# Designing a minibinder for a molybdopterin synthase sulfur carrier

How does a small helical protein grip a surface where greasy side chains lie among charges, amides and exposed backbone? It has to cover the nonpolar parts while offering partners to any polar groups it cuts off from water. Here a 70-residue minibinder faces that problem on the molybdopterin synthase sulfur carrier subunit from Trebouxiophyceae. Every structure and binding verdict below comes from computation rather than experiment.

Target sequence: MTTGCVTVLFFARGRELAGVSQIAVKLQDAADTKQLLKYVLSKYPKLSEIVASTVLSLNQEYLDVDKSVPLKDGDEVAVIPPVSGG

Starting binder: PEFLKGASRDERFHFRMFLKLLGKEFPEKVRSEAVQERLFRIFVRYYRAGMMNPMPSESMLREAIRFLNQ

Predicted structure:
Amino acid sequence: MTTGCVTVLFFARGRELAGVSQIAVKLQDAADTKQLLKYVLSKYPKLSEIVASTVLSLNQEYLDVDKSVPLKDGDEVAVIPPVSGG
Amino acid sequence: PEFLKGASRDERFHFRMFLKLLGKEFPEKVRSEAVQERLFRIFVRYYRAGMMNPMPSESMLREAIRFLNQ
């Protein structure tokens, strides 16, 4: 089994709350998008403030909020809150 | 591309998302740099006016699609 990493990108308020623009997450810590979100929220709990208004993307495509997608090495997941805060 | 030189990291990322979304319906046209430049001018006007939340607004998409259908 190949071990790899996913890049998580933070934008707007998400970047402010996480305190970083991006992180790397090992696939052994998150094998799909649902697990990845749980991992990110556990590491950056302040992100819970925006999670209800946030959309994820996988490799530059918006994700359906109700669907979990398997991750692979080199995948890029973006945390996309509202741009202007309203 | 030269039309992106003044764009922020967030603007470049959101614009790439916008292009990919439009590319599902207009795959050939969105590959043209001239078309991309015009789409960027539409995008950045709405983006900088705070009209994304967090996905492109209906107005933004309608304007872009109207241009692409010309």
């Amino acid at each position: 089994m190949t071990t790899g990493c996913v890049t998580v990108l933070f934008f707007a308020r998400g970047r402010e709350l996480a305190g970083v623009s991006q992180i790397a997450v090992k696939l052994q810590d998150a094998a799909d998008t649902k697990q990845l979100l749980k991992y990110v929220l556990s590491k950056y709990p302040k992100l819970s403030e925006i999670v209800a208004s946030t959309v994820l993307s996988l490799n530059q495509e918006y994700l359906d909020v109700d669907k979990s997608v398997p991750l692979k090495d080199g995948d890029e997941v973006a945390v996309i809150p509202p741009v202007s805060g309203g | 591309p030269e039309f992106l030189k003044g764009a922020s990291r967030d603007e470049r990322f959101h614009f790439r998302m916008f292009l990919k979304l439009l590319g599902k319906e207009f795959p050939e046209k969105v590959r043209s740099e001239a078309v991309q430049e015009r789409l960027f001018r539409i995008f950045v006007r709405y983006y900088r006016a705070g009209m994304m939340n967090p996905m492109p607004s209906e107005s933004m998409l309608r304007e872009a699609i109207r241009f692409l259908n010309q």

In the starting model, the binder's first helix lays R9, D10 and F13 against target F11, and M17, K20 and K24 along target Q60, E61 and Y62. The binder loop from P54 to P56 meets target V55, Y62, I80 and P81, while binder Y47 touches target V83. Each trial modifies the reference, meaning the best design so far, and is judged against it. Substitutions always belong to the binder.

## 1. M17I/P56L

Is M17I/P56L worth synthesizing for tighter binding? No, it is predicted to bind far worse.

In the reference, M17 of the first helix rests on target S57, Q60 and Y62, and loop residue P56 meets the same tyrosine. The variant cannot be placed reliably, so its contacts offer no explanation, and neither substitution can be blamed alone.

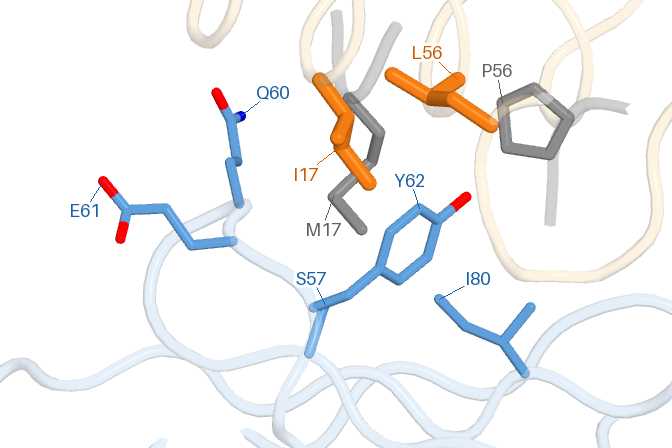
M17I/P56L near target S57, Q60 and Y62, with old side chains gray, new ones orange and target residues blue. Each close-up shows one of several predicted models, with close polar atoms joined by dashes; the discussion ignores those that don't recur across predictions.

## 2. D10F/F13H

Does D10F/F13H hurt or help binding? It hurts badly, according to the prediction.

Binder D10 forms a salt bridge with target R15 and a hydrogen bond to the backbone of target A12, while binder F13 covers target F11, A78 and I80. No trustworthy pose emerges for the variant. Removing the charge and making the ring at 13 more polar could each contribute.

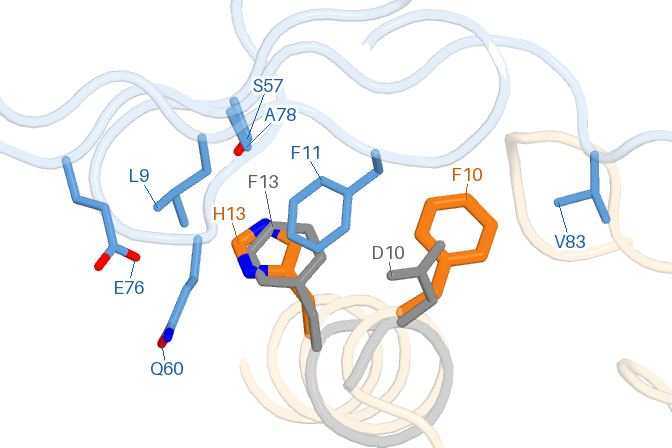
D10F/F13H beside target L9, F11 and A78.

## 3. M55P

Would the binder bind better or worse after M55P? Worse, the model suggests.

Proline touches target Y62 as methionine does, and binder H14 gains contact with target I80, so the contacts do not explain the decline. Proline may restrict the loop's backbone unfavorably.

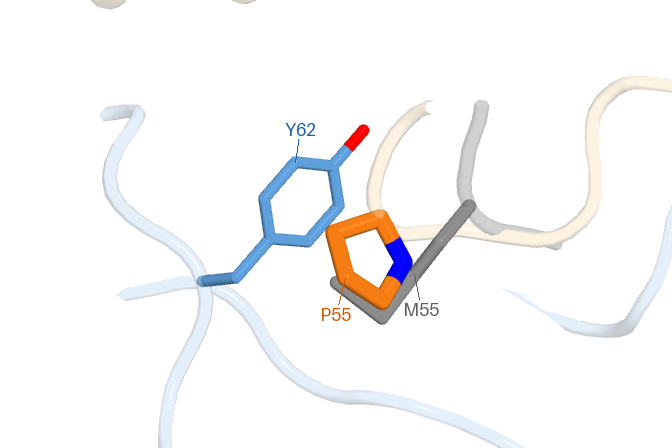
M55P beside target Y62.

## 4. M55T

Is M55T worth making for a tighter complex? Probably not; predicted binding looks unchanged.

Threonine takes over methionine's contact with target Y62, suggesting that this loop position can do without a long nonpolar chain. The starting design remains the reference.

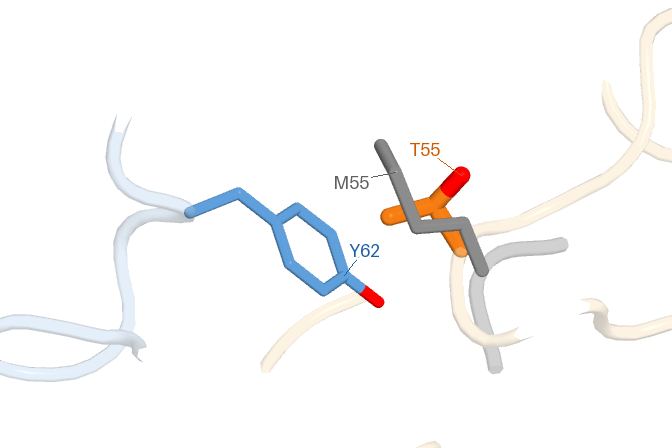
M55T next to target Y62.

## 5. P56M

Does P56M hurt or help? It is predicted to hurt.

Proline sits against target Y62, which methionine only grazes. Elsewhere, binder D10 loses its hydrogen bond to target A12, and binder F13 and Y47 leave target I80 and V83, respectively. This proline may hold the loop in a shape that seats the wider interface.

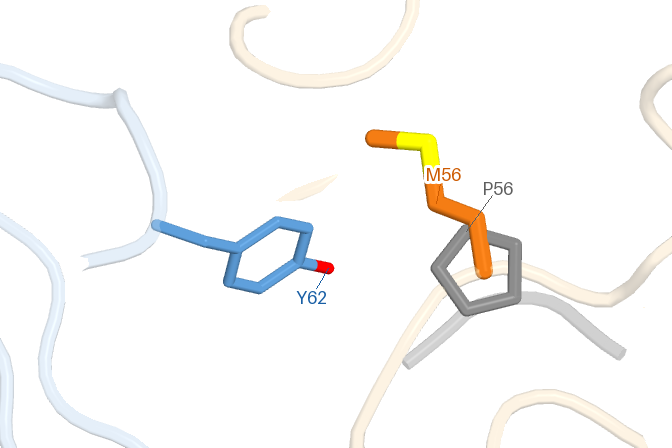
P56M with target Y62.

## 6. M17V

Is binding better or worse after M17V? Better, by the computed comparison, and this variant becomes the reference.

Valine keeps methionine's contacts with target Q60 and Y62 but no longer reaches target S57. A compact nonpolar group may fit here while giving up less freedom of motion than flexible methionine does.

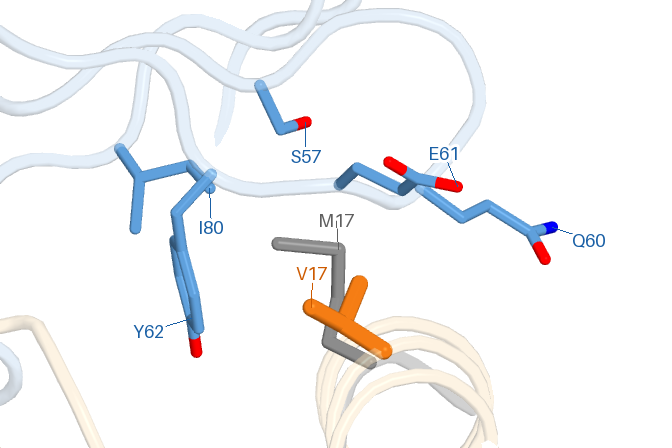
M17V among target S57, Q60 and Y62.

## 7. R9M

Does R9M merit synthesis as a tighter binder? No, it is expected to bind worse.

From the first helix, R9 donates hydrogen bonds to the backbone of target F10 and S21 and leans on target F11. Methionine finds no lasting contact, and binder F13 slips off target I80. Arginine's bonds apparently outweigh any repulsion from nearby target R15.

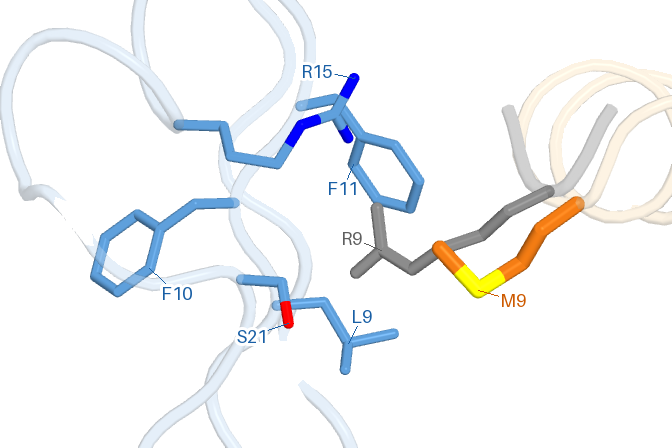
R9M near target F10, F11, R15 and S21.

## 8. F13V/P56I

Does F13V/P56I help or harm binding? It does great harm in the prediction.

The reference's F13 spans target L9, F11, A78 and I80, and its P56 meets target Y62. The variant has no dependable bound arrangement. Valine may be too short to replace the ring, but losing P56 is already costly in trial 5, so the cause stays unresolved.

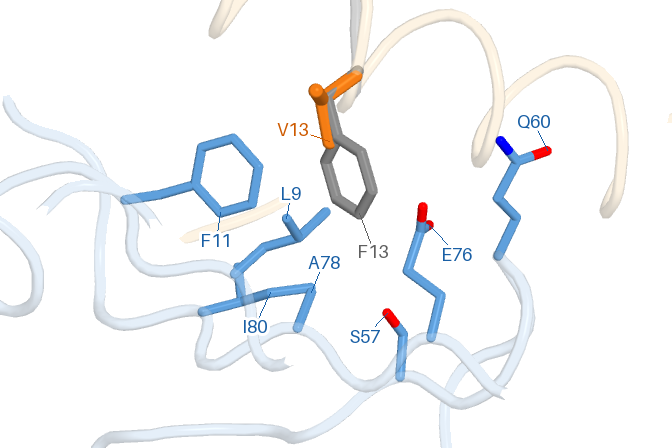
F13V near target L9, F11, A78 and I80, with the variant laid onto the earlier design's pose.

## 9. D10E/M55P

Would D10E/M55P bind better or worse? Far worse, as modelled.

Glutamate preserves aspartate's salt bridge to target R15 and its contact with target F11, while P55 only brushes target Y62. Binder H14 gains a hydrogen bond to that tyrosine, binder P54 trades target P81 for it, and binder Y47 leaves target V83. M55P is unfavorable alone in trial 3, so glutamate's share is uncertain.

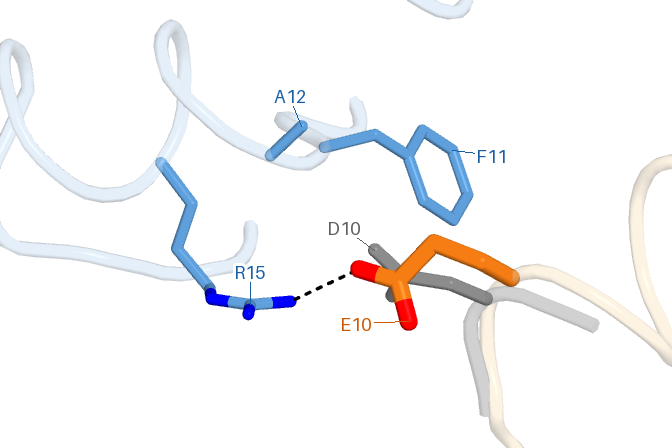
D10E beside target F11, A12 and R15.

## 10. R9W/K24R

Is R9W/K24R worth synthesizing for higher affinity? No, its predicted binding is much weaker.

Tryptophan still touches target F11 but lacks R9's hydrogen bonds to the target backbone. Farther along the helix, R24 drops K24's salt bridge with target E61 despite having the same charge. New loop contacts with target P82 and V83 apparently cannot compensate, and binder F13 and Y47 lose their hold on target I80 and V83.

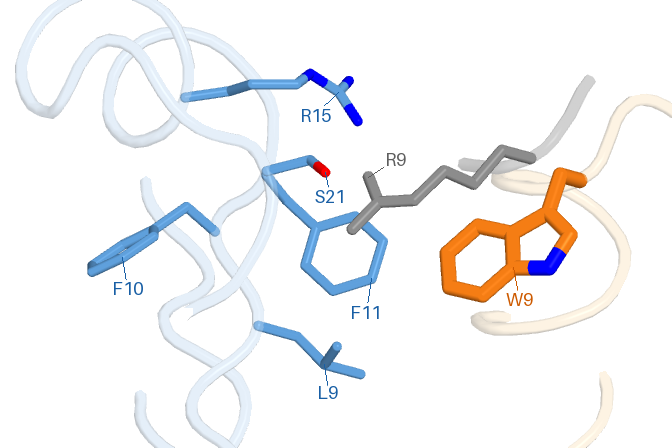
R9W near target F10, F11 and S21.

## 11. V17M/Y47F

Does V17M/Y47F hurt or help? Neither, in the prediction, so the reference keeps V17 and Y47.

Methionine regains target S57, while binder F13 loses target L9 and binder H14 picks up target V83. In the second helix, phenylalanine meets target V83 as tyrosine does, suggesting that this contact needs no hydroxyl. Since trial 6 favors valine, Y47F might offset the reversal, but it is not tested alone.

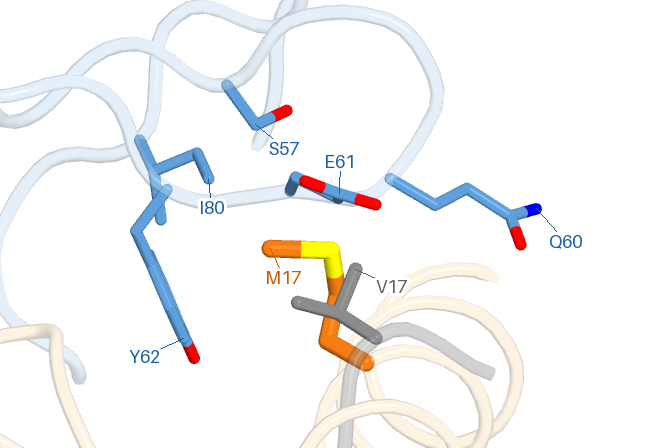
V17M among target S57, Q60 and Y62.

## 12. R9I/R48E

Is binding stronger or weaker after R9I/R48E? Weaker, according to the model.

Isoleucine retains none of R9's contacts with target F10, F11 and S21. In the second helix, E48 loses the backbone-to-backbone hydrogen bond that R48 makes with target G86. The result fits a need for arginine at 9, although either substitution could contribute.

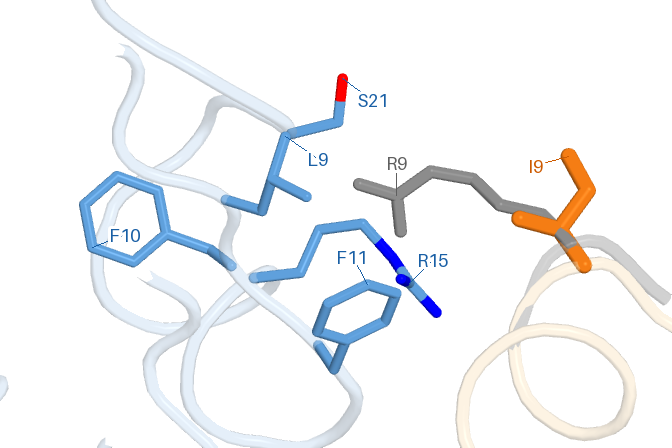
R9I beside target F10, F11 and S21.

## 13. F13Y/M55K

Is F13Y/M55K worth making for tighter binding? Yes, likely so: predicted binding improves, and both substitutions join the reference.

Tyrosine keeps the ring's contacts with target L9, F11 and A78, exchanges target I80 for Q60, and adds a hydrogen bond to target S57. Lysine retains target Y62 and also reaches target V55. A ring with a polar tip plausibly suits the edge of a greasy patch, but the credit cannot be divided.

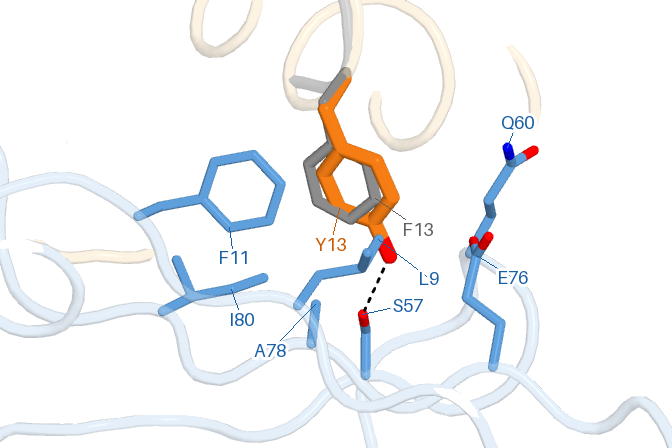
F13Y among target L9, F11, S57, Q60 and A78.

## 14. Y13V/H14V

Does Y13V/H14V hurt or help? It is predicted to hurt severely.

Of tyrosine's partners, V13 keeps only target F11, forfeiting the hydrogen bond to target S57. Binder H14 lies against target F11 and I80, whereas V14 has no persistent partner. Shrinking both rings probably leaves this nonpolar patch poorly covered.

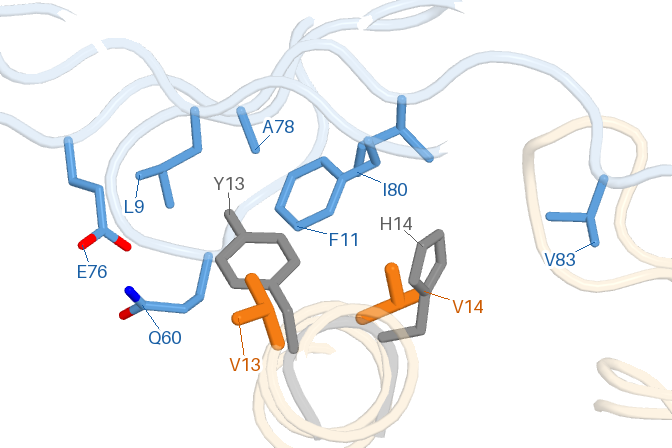
Y13V/H14V near target L9, F11, A78 and I80.

## 15. S57P

Would the binder do better or worse with its own S57 changed to proline? Better, as computed, and S57P is carried forward.

Neither residue at this loop position touches the target consistently. Binder R48 recovers its backbone hydrogen bond with target G86, while binder K55 leaves target V55. Direct contacts do not explain the gain; proline may stiffen the loop in a useful shape.

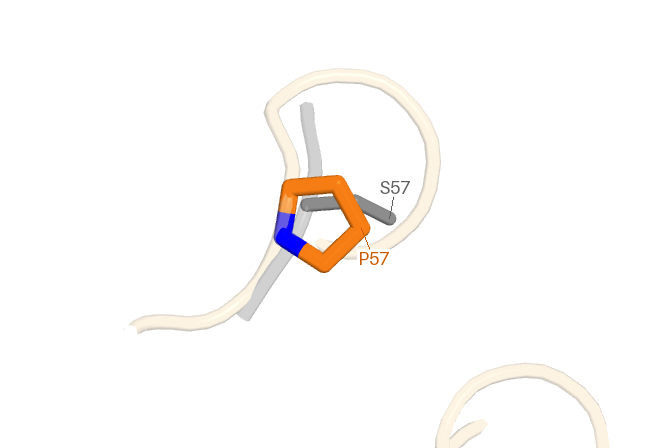
S57P in the binder, with no target residue close enough to draw.

## 16. P54I

Is P54I worth synthesizing for a firmer grip? Probably not; modelled binding is similar, and P54 stays.

Isoleucine keeps proline's contacts with target V55, I80 and P81 and adds target P82. Among other shifts, a backbone hydrogen bond with target V83 passes from binder M52 to N53, and the one with target G86 disappears. Gains and losses may cancel.

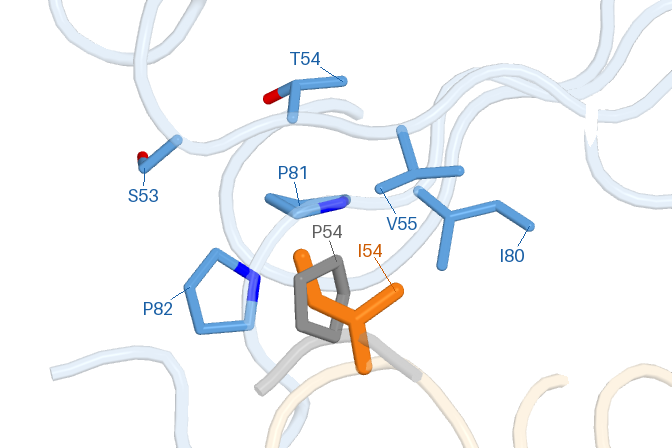
P54I beside target V55, I80, P81 and P82.

## 17. V17N

Does V17N help or hurt? It hurts greatly in the model.

Asparagine touches target Q60 and Y62 just as valine does, though binder R48 loses its bond to target G86. The likely cost is taking an amide out of water without giving it a hydrogen-bond partner, a price that neither valine nor methionine pays.

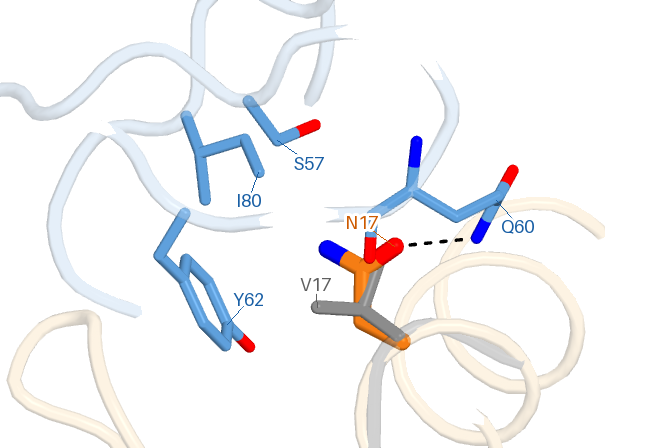
V17N near target Q60 and Y62.

## 18. N53K/S59A

Would N53K/S59A bind better or worse? Neither; it is expected to be similar, and the reference stands.

Loop residue N53 rests on target P82, which lysine scarcely reaches, while binder K55 regains target V55. Position 59, in the third helix, has no stable target contact as serine or alanine. Both sites appear tolerant of these substitutions.

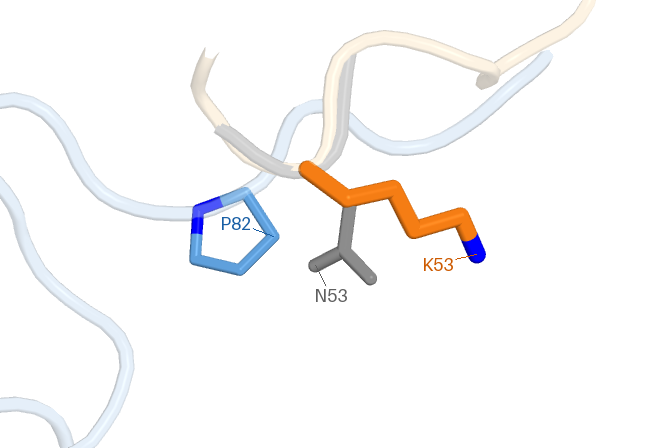
N53K beside target P82.

## What this target wants

The best design comes from trial 15. It carries F13Y/M17V/M55K/S57P, has a confidently modelled interface, and is predicted to bind far better than the start.

Final binder: PEFLKGASRDERYHFRVFLKLLGKEFPEKVRSEAVQERLFRIFVRYYRAGMMNPKPPESMLREAIRFLNQ

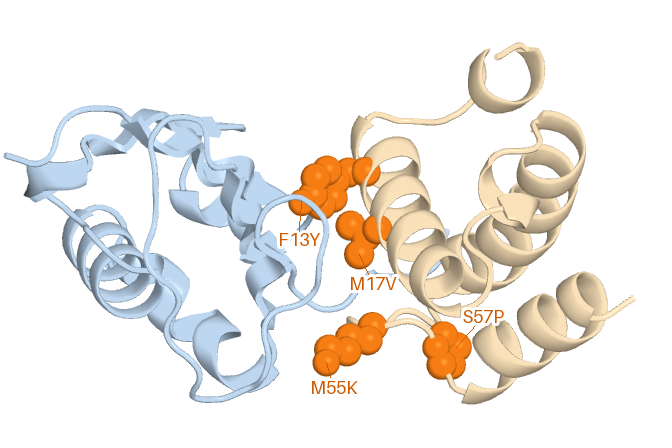
The whole final complex, with the target pale blue, the binder pale orange and side chains that differ from the start as orange spheres.

Along the binder's first helix, the predictions favor a nonpolar center with polar flanks. Position 13 suits an aromatic ring over target L9, F11 and A78, with tyrosine also bonding to target S57. Position 17 suits compact, nonpolar valine against target Q60 and Y62. On one flank, binder R9 bonds to the target backbone and binder D10 pairs with target R15; on the other, binder K20 and K24 pair with target E61.

In the binder's loop, the predictions favor proline at 56, against target Y62, and at 57, away from the target. Position 54 accepts proline or isoleucine, and 55 accommodates methionine, threonine or, alongside Y13, lysine. In the second helix, either tyrosine or phenylalanine at 47 can cover target V83.

They disfavor nonpolar replacements for R9, asparagine at 17, proline at 55 and the loss of P56. Variants that alter D10 or put valine or histidine at 13 also fare poorly, though that evidence comes only from paired substitutions.